# Fitting a minibinder to a staphylococcal sugar transporter

The surface covered by this binder was a glycine-rich loop and the helical patches beside it, a mix of exposed backbone, hydrophobic side chains and a few polar groups. It belonged to the PTS EIIB type-3 domain of the lactose-specific EIICB component from Staphylococcus aureus.

Target sequence: QTNVLVLCAGGGTSGLLANALNKAAEEYHVPVKAAAGGYGAHMDIMKEYQLIILAPQVASNYEDIKQDTDRLGIKLAKTQGAEYIKLTRDGQAALDFVQQQFEN

The 72-residue starting minibinder: SEAEKKLEAFKAKVAKIAEALKKDKSATVETASKIFTKLMQEVMDLPQEVRAEAEIFALEQFAEVFDNIENQ

Co-folded model of the target and the binder:
Amino acid sequence: QTNVLVLCAGGGTSGLLANALNKAAEEYHVPVKAAAGGYGAHMDIMKEYQLIILAPQVASNYEDIKQDTDRLGIKLAKTQGAEYIKLTRDGQAALDFVQQQFEN
Amino acid sequence: SEAEKKLEAFKAKVAKIAEALKKDKSATVETASKIFTKLMQEVMDLPQEVRAEAEIFALEQFAEVFDNIENQ
């Protein structure tokens, strides 16, 4: 099972993306489980995840977070505005995005 | 409360910008995305207790902006 953490400023929109992922994963029988969190609280729970997705407003912290994720062997992805909104509204697109992070 | 006043000011700013973008025939997905990202970064300046509501509001407003651009 692939555990995915979505980070945003306050946990609001990351919750939308996590719900879209979980709903699509159940519908398509894909072994993905997503959770949402706010930037800042993530350091305590990062070890539980194989992928972290950064919302656009926290993408500027990519390099700082990457130091930790590389050390822990966690994949890190960032998103852009329209892409992020699409992923929150289209669970299949969100699952495709997740799969792409584990492909070269 | 002070947090609620800041939230409402942010919402008003977002709504005004989103409305302007819907009327702007030169708006593109790229330009609107840059503006959305900047507004979402401004959420970090709000008190923690209102950030979730602020970012959901901004997302909903800009979903309409992007839908409008794509339907033109």

The binder met the target through its second and third helices. Each mutant was made from the best design so far, called the incumbent. All structures and outcomes here were computed, and none was confirmed by experiment.

## 1. Phe36Thr, Ala52His and Glu55His

In helix 2, Phe36 lay against target Gly81 and Ile85. In helix 3, Ala52 grazed the glycine-rich loop, while Glu55 hydrogen-bonded to its backbone and to target Thr13 and Gln57. Predicted affinity fell sharply. No reliable pose emerged, so the cause was unclear, though losing both an aromatic ring and a well-connected carboxylate was plausibly costly.

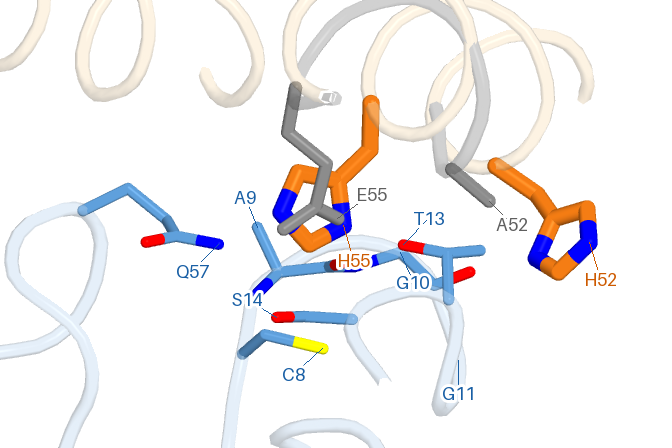
Glu55His and Ala52His near target Gly10, Thr13 and Gln57, with old side chains gray, new ones orange and target residues blue. The close-ups each come from a single predicted structure, whose polar contacts are dashed; only those that persist from model to model count as bonds in the text.

## 2. Asp67Gln

Asp67, in helix 3, formed a salt bridge with target Arg89. Swapping in glutamine left predicted binding about equal, and the incumbent stayed. Gln67 found no lasting contact, suggesting that the bridge was worth little, as is common for ion pairs exposed to water.

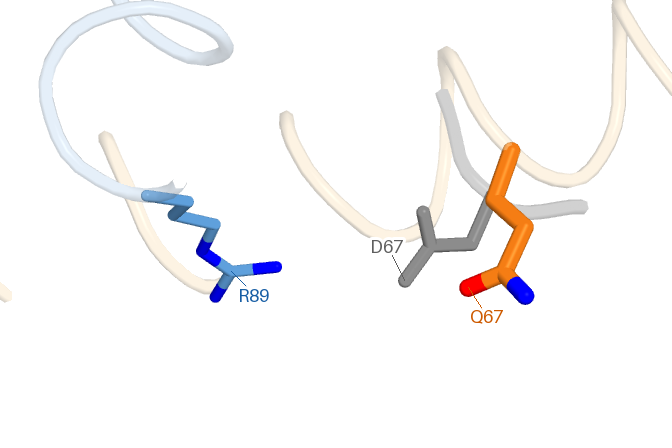
Asp67Gln beside target Arg89.

## 3. Ala63Val

One turn away, Ala63 also touched target Arg89. Relative to the incumbent, valine seemed to leave modelled complex formation unaffected, and it was not kept. It met the same arginine, its extra bulk apparently adding little.

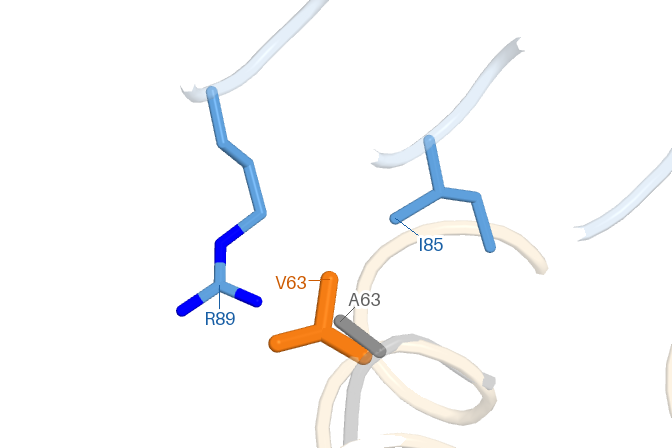
Ala63Val beside target Ile85 and Arg89.

## 4. Ala52Asn, Leu59His and Asp67Tyr

Along helix 3, Ala52 skimmed target Gly10 and Gly12, Leu59 nestled among target Thr13, Leu16, Ile85 and Thr88, and Asp67 paired with target Arg89. Predicted affinity held roughly steady, so the incumbent remained.

Asn52 settled against both glycines. His59 kept leucine's neighbors, reached target Tyr84 and hydrogen-bonded to target Thr88, while Tyr67 lost the salt bridge. The cost of burying polar groups may have offset the new contacts.

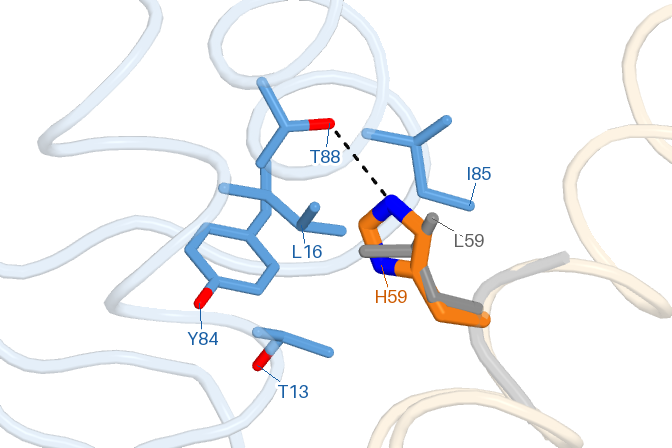
Leu59His among target Thr13, Leu16, Tyr84, Ile85 and Thr88.

## 5. Leu59Ile

This time Leu59, in that largely hydrophobic patch, changed alone. Swapping in its isomer gave a weaker predicted binder. Ile59 touched target Thr13, Tyr84 and Ile85 but missed Leu16 and Thr88. Branching nearer the backbone probably kept it from spanning the patch as leucine and histidine had.

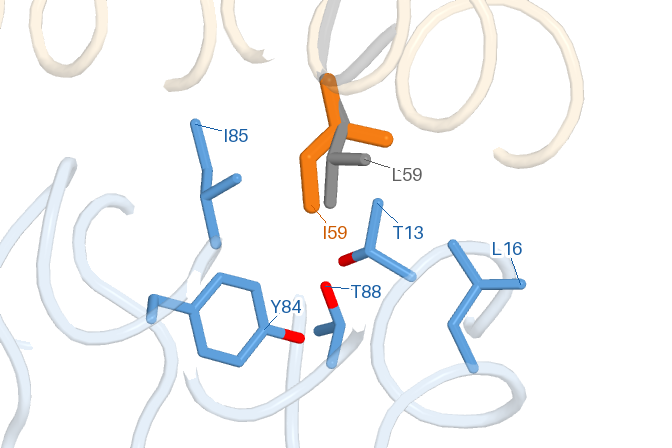
Leu59Ile among target Thr13, Leu16, Tyr84, Ile85 and Thr88.

## 6. Gln41Arg

Gln41, in helix 2, rested on target Gln57. Arginine was predicted to favor complex formation, and this mutant became the incumbent. Arg41 kept that contact and added a hydrogen bond to target Ser60, likely thanks to its longer reach.

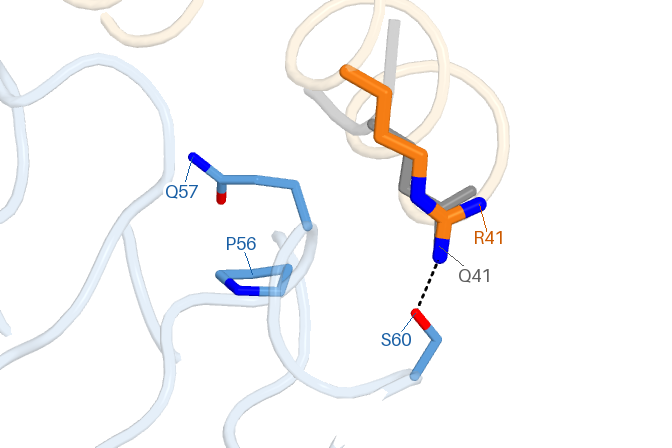
Gln41Arg near target Pro56, Gln57 and Ser60.

## 7. Phe36Leu

The ring of Phe36 covered target Gly81 and Ile85. With leucine there, computed affinity dropped far below the incumbent's, and the binder could not be placed with confidence. A broad ring can lie flat on the backbone that glycine leaves exposed, which probably neither leucine nor the earlier threonine could imitate.

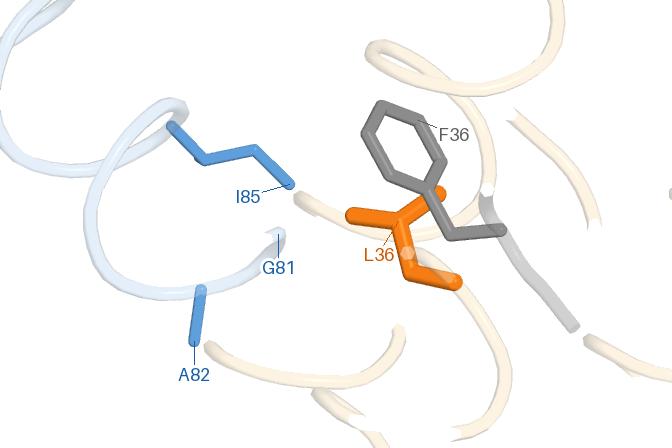
Phe36Leu near target Gly81, Ala82 and Ile85.

## 8. Thr37Asp

Thr37, in helix 2, leaned on target Pro56. Swapping in aspartate made a far stronger predicted binder, and the edit joined Arg41 in the incumbent. Asp37 met target Gln80 and hydrogen-bonded to the backbone of target Gly81, although Arg41 slipped off target Gln57. A carboxylate is a good partner for a backbone NH, which likely explained the gain.

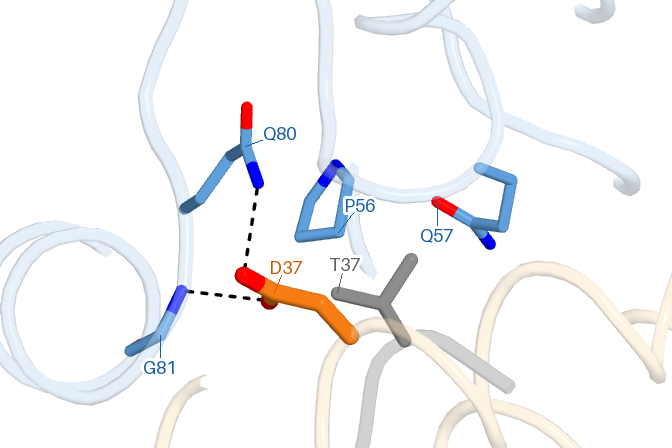
Thr37Asp near target Pro56, Gln80 and Gly81.

## 9. Asp45Ser, Arg51Trp and Glu70Lys

Arg51, in helix 3, touched target Ala9, whereas Asp45 in helix 2 and Glu70 in helix 3 had no stable target partner. Together the edits favored modelled complex formation, and all three were carried forward.

Trp51 covered target Ala9 and Gly10, Asp37 picked up target Pro56, and Ser45 and Lys70 remained unengaged. The flat indole may have suited the loop, but the shift in charge could also have mattered, and no edit was tested alone.

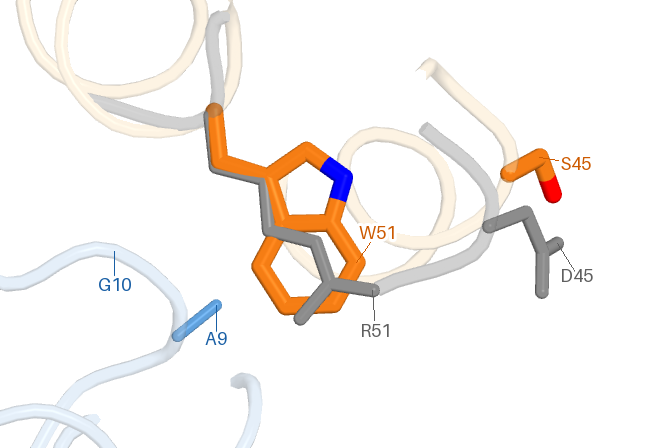
Arg51Trp and Asp45Ser with target Ala9 and Gly10.

## 10. Asp37Ser

Asp37 now touched target Pro56 and Gln80 and bonded to target Gly81. With serine, predicted affinity diminished greatly. Ser37 only brushed target Pro56 and Gln57, and binder Ser33, Met40 and Met44 also shed contacts. Like threonine before it, serine apparently could not replace the carboxylate with a short hydroxyl.

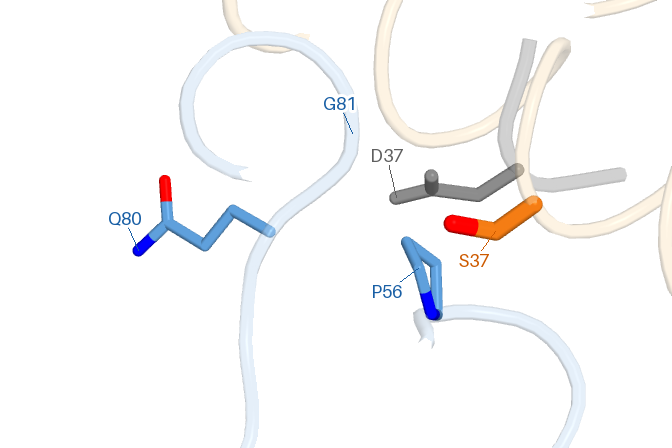
Asp37Ser near target Pro56, Gln80 and Gly81.

## 11. Ala63Gln

The methyl group of Ala63 sat against target Arg89. Swapping in glutamine weakened predicted binding. Yet Gln63 kept that contact and added a hydrogen bond to the arginine, so the contacts did not explain the loss.

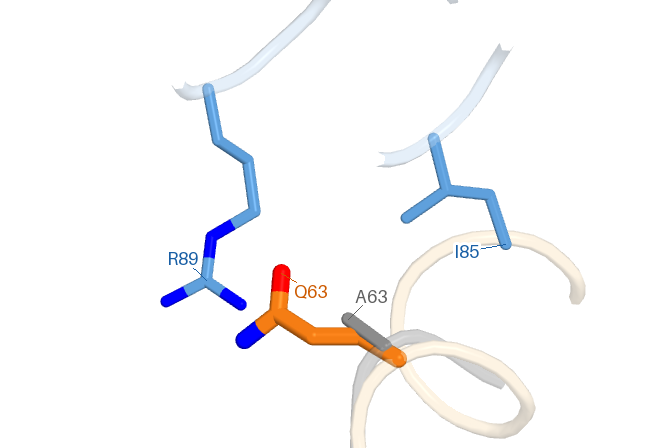
Ala63Gln beside target Ile85 and Arg89.

## 12. Ser33Thr, Asp37Gln and Trp51Gln

In helix 2, Ser33 and Asp37 hydrogen-bonded to the target backbone at Ala82 and Gly81, respectively, while Trp51 lay over the loop. Relative to the incumbent, the mutant strongly disfavored modelled complex formation. Both bonds vanished, Gln37 retained only target Pro56, and Gln51 scarcely reached the loop. Any of these losses could have contributed.

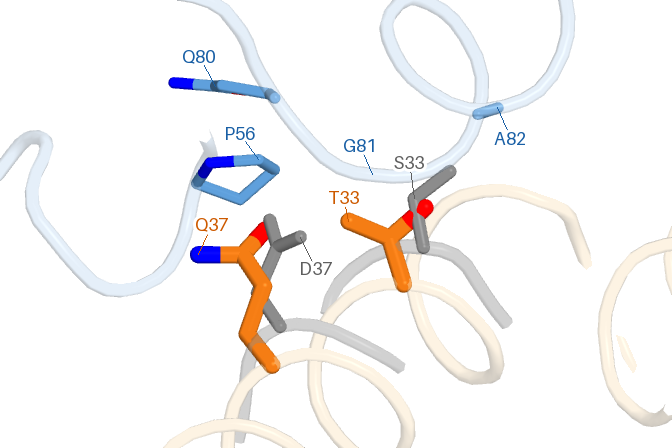
Asp37Gln and Ser33Thr near target Pro56, Gln80, Gly81 and Ala82.

## 13. Phe36Tyr, Trp51Arg and Leu59Phe

Phe36 and Leu59 both pressed on target Ile85 and its surroundings, and Trp51 on target Ala9 and Gly10. Predicted affinity fell steeply. Tyr36 added target Pro56, but Arg51 hardly met the loop and Phe59 lost target Tyr84. The larger side chains may have crowded the fit, though their effect could not be separated from losing tryptophan.

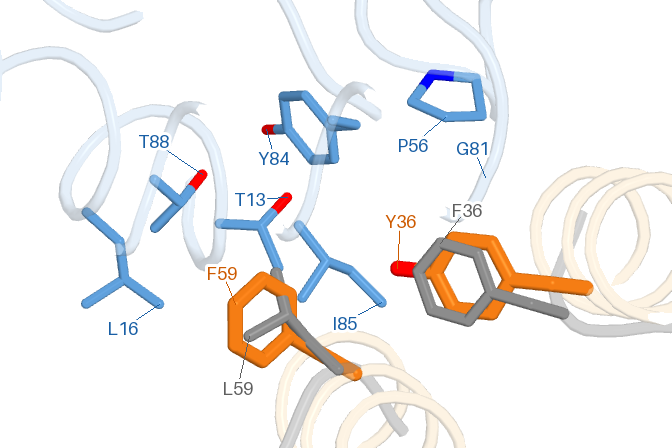
Leu59Phe and Phe36Tyr near target Leu16, Pro56, Gly81, Tyr84 and Ile85.

## 14. Ile56Lys

Ile56, in helix 3, rested against target Gly12. Swapping in lysine left a weaker predicted binder. Lys56 still reached that glycine, while Asp37 lost target Pro56. A flexible, charged chain was perhaps a poorer cover for this spot than a compact hydrophobic one.

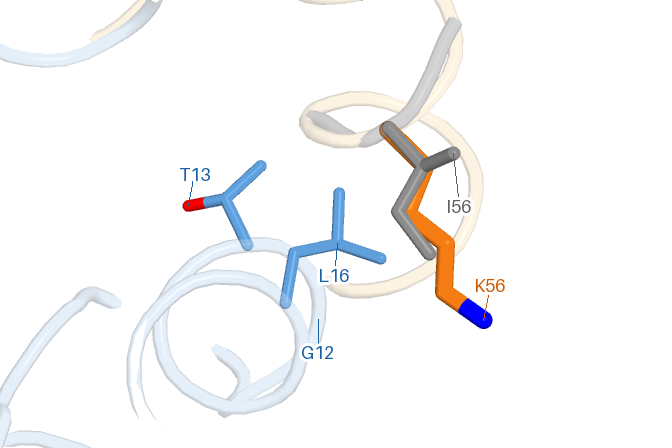
Ile56Lys near target Gly12, Thr13 and Leu16.

## 15. Asp37Thr, Met40Leu and Phe66Tyr

Asp37 bonded to target Gly81, its helix neighbor Met40 touched target Thr13 and Gln57, and Phe66 in helix 3 covered target Gly81, Ala82 and Ile85. The edits were predicted to disfavor complex formation heavily.

Tyr66 kept the same partners, Leu40 lost target Thr13 but gained a backbone hydrogen bond with target Gln57, and Thr37 touched only target Pro56. Given mutants 8 and 10, losing aspartate probably accounted for much of the decline.

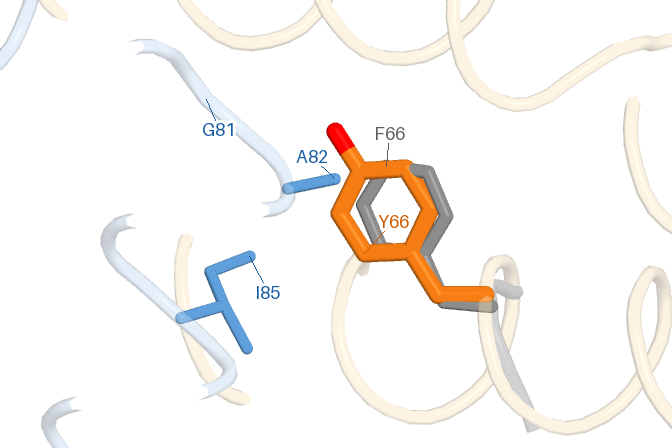
Phe66Tyr near target Gly81, Ala82 and Ile85.

## What this target wants

The best design was mutant 9, carrying Thr37Asp, Gln41Arg, Asp45Ser, Arg51Trp and Glu70Lys. Its predicted binding was far better than the starting design's, and its interface was confidently modelled.

Final sequence: SEAEKKLEAFKAKVAKIAEALKKDKSATVETASKIFDKLMREVMSLPQEVWAEAEIFALEQFAEVFDNIKNQ

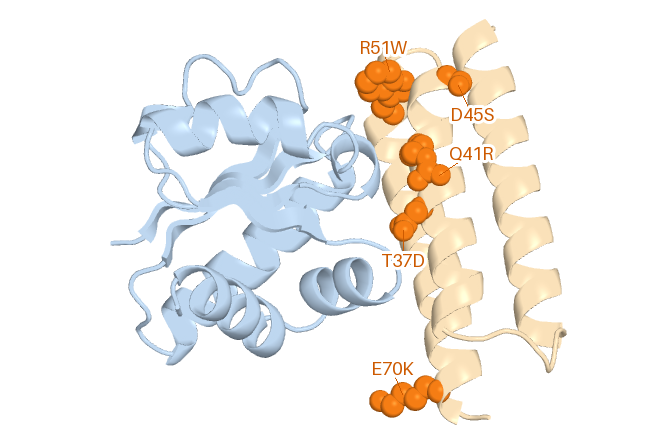
The final complex, with the target pale blue, the binder pale orange and side chains that differ from the start as orange spheres.

The predictions favored a binder that engaged the target's exposed backbone. The clearest preferences were aspartate at binder position 37, bonding to target Gly81, and phenylalanine at 36, covering target Gly81 and Ile85. Ser33 and Glu55 supplied further backbone hydrogen bonds and Trp51 covered the loop, though these positions were only edited in combination. Arginine at 41 helped when introduced but had no steady contact in the final model.

Along helix 3, the predictions preferred leucine to isoleucine at 59, isoleucine to lysine at 56, and a small nonpolar residue at 63, while the salt bridge at 67 looked dispensable. They argued against removing the ring at 36, trading the carboxylate at 37 for a hydroxyl, or assuming that an extra hydrogen bond to target Arg89 would help.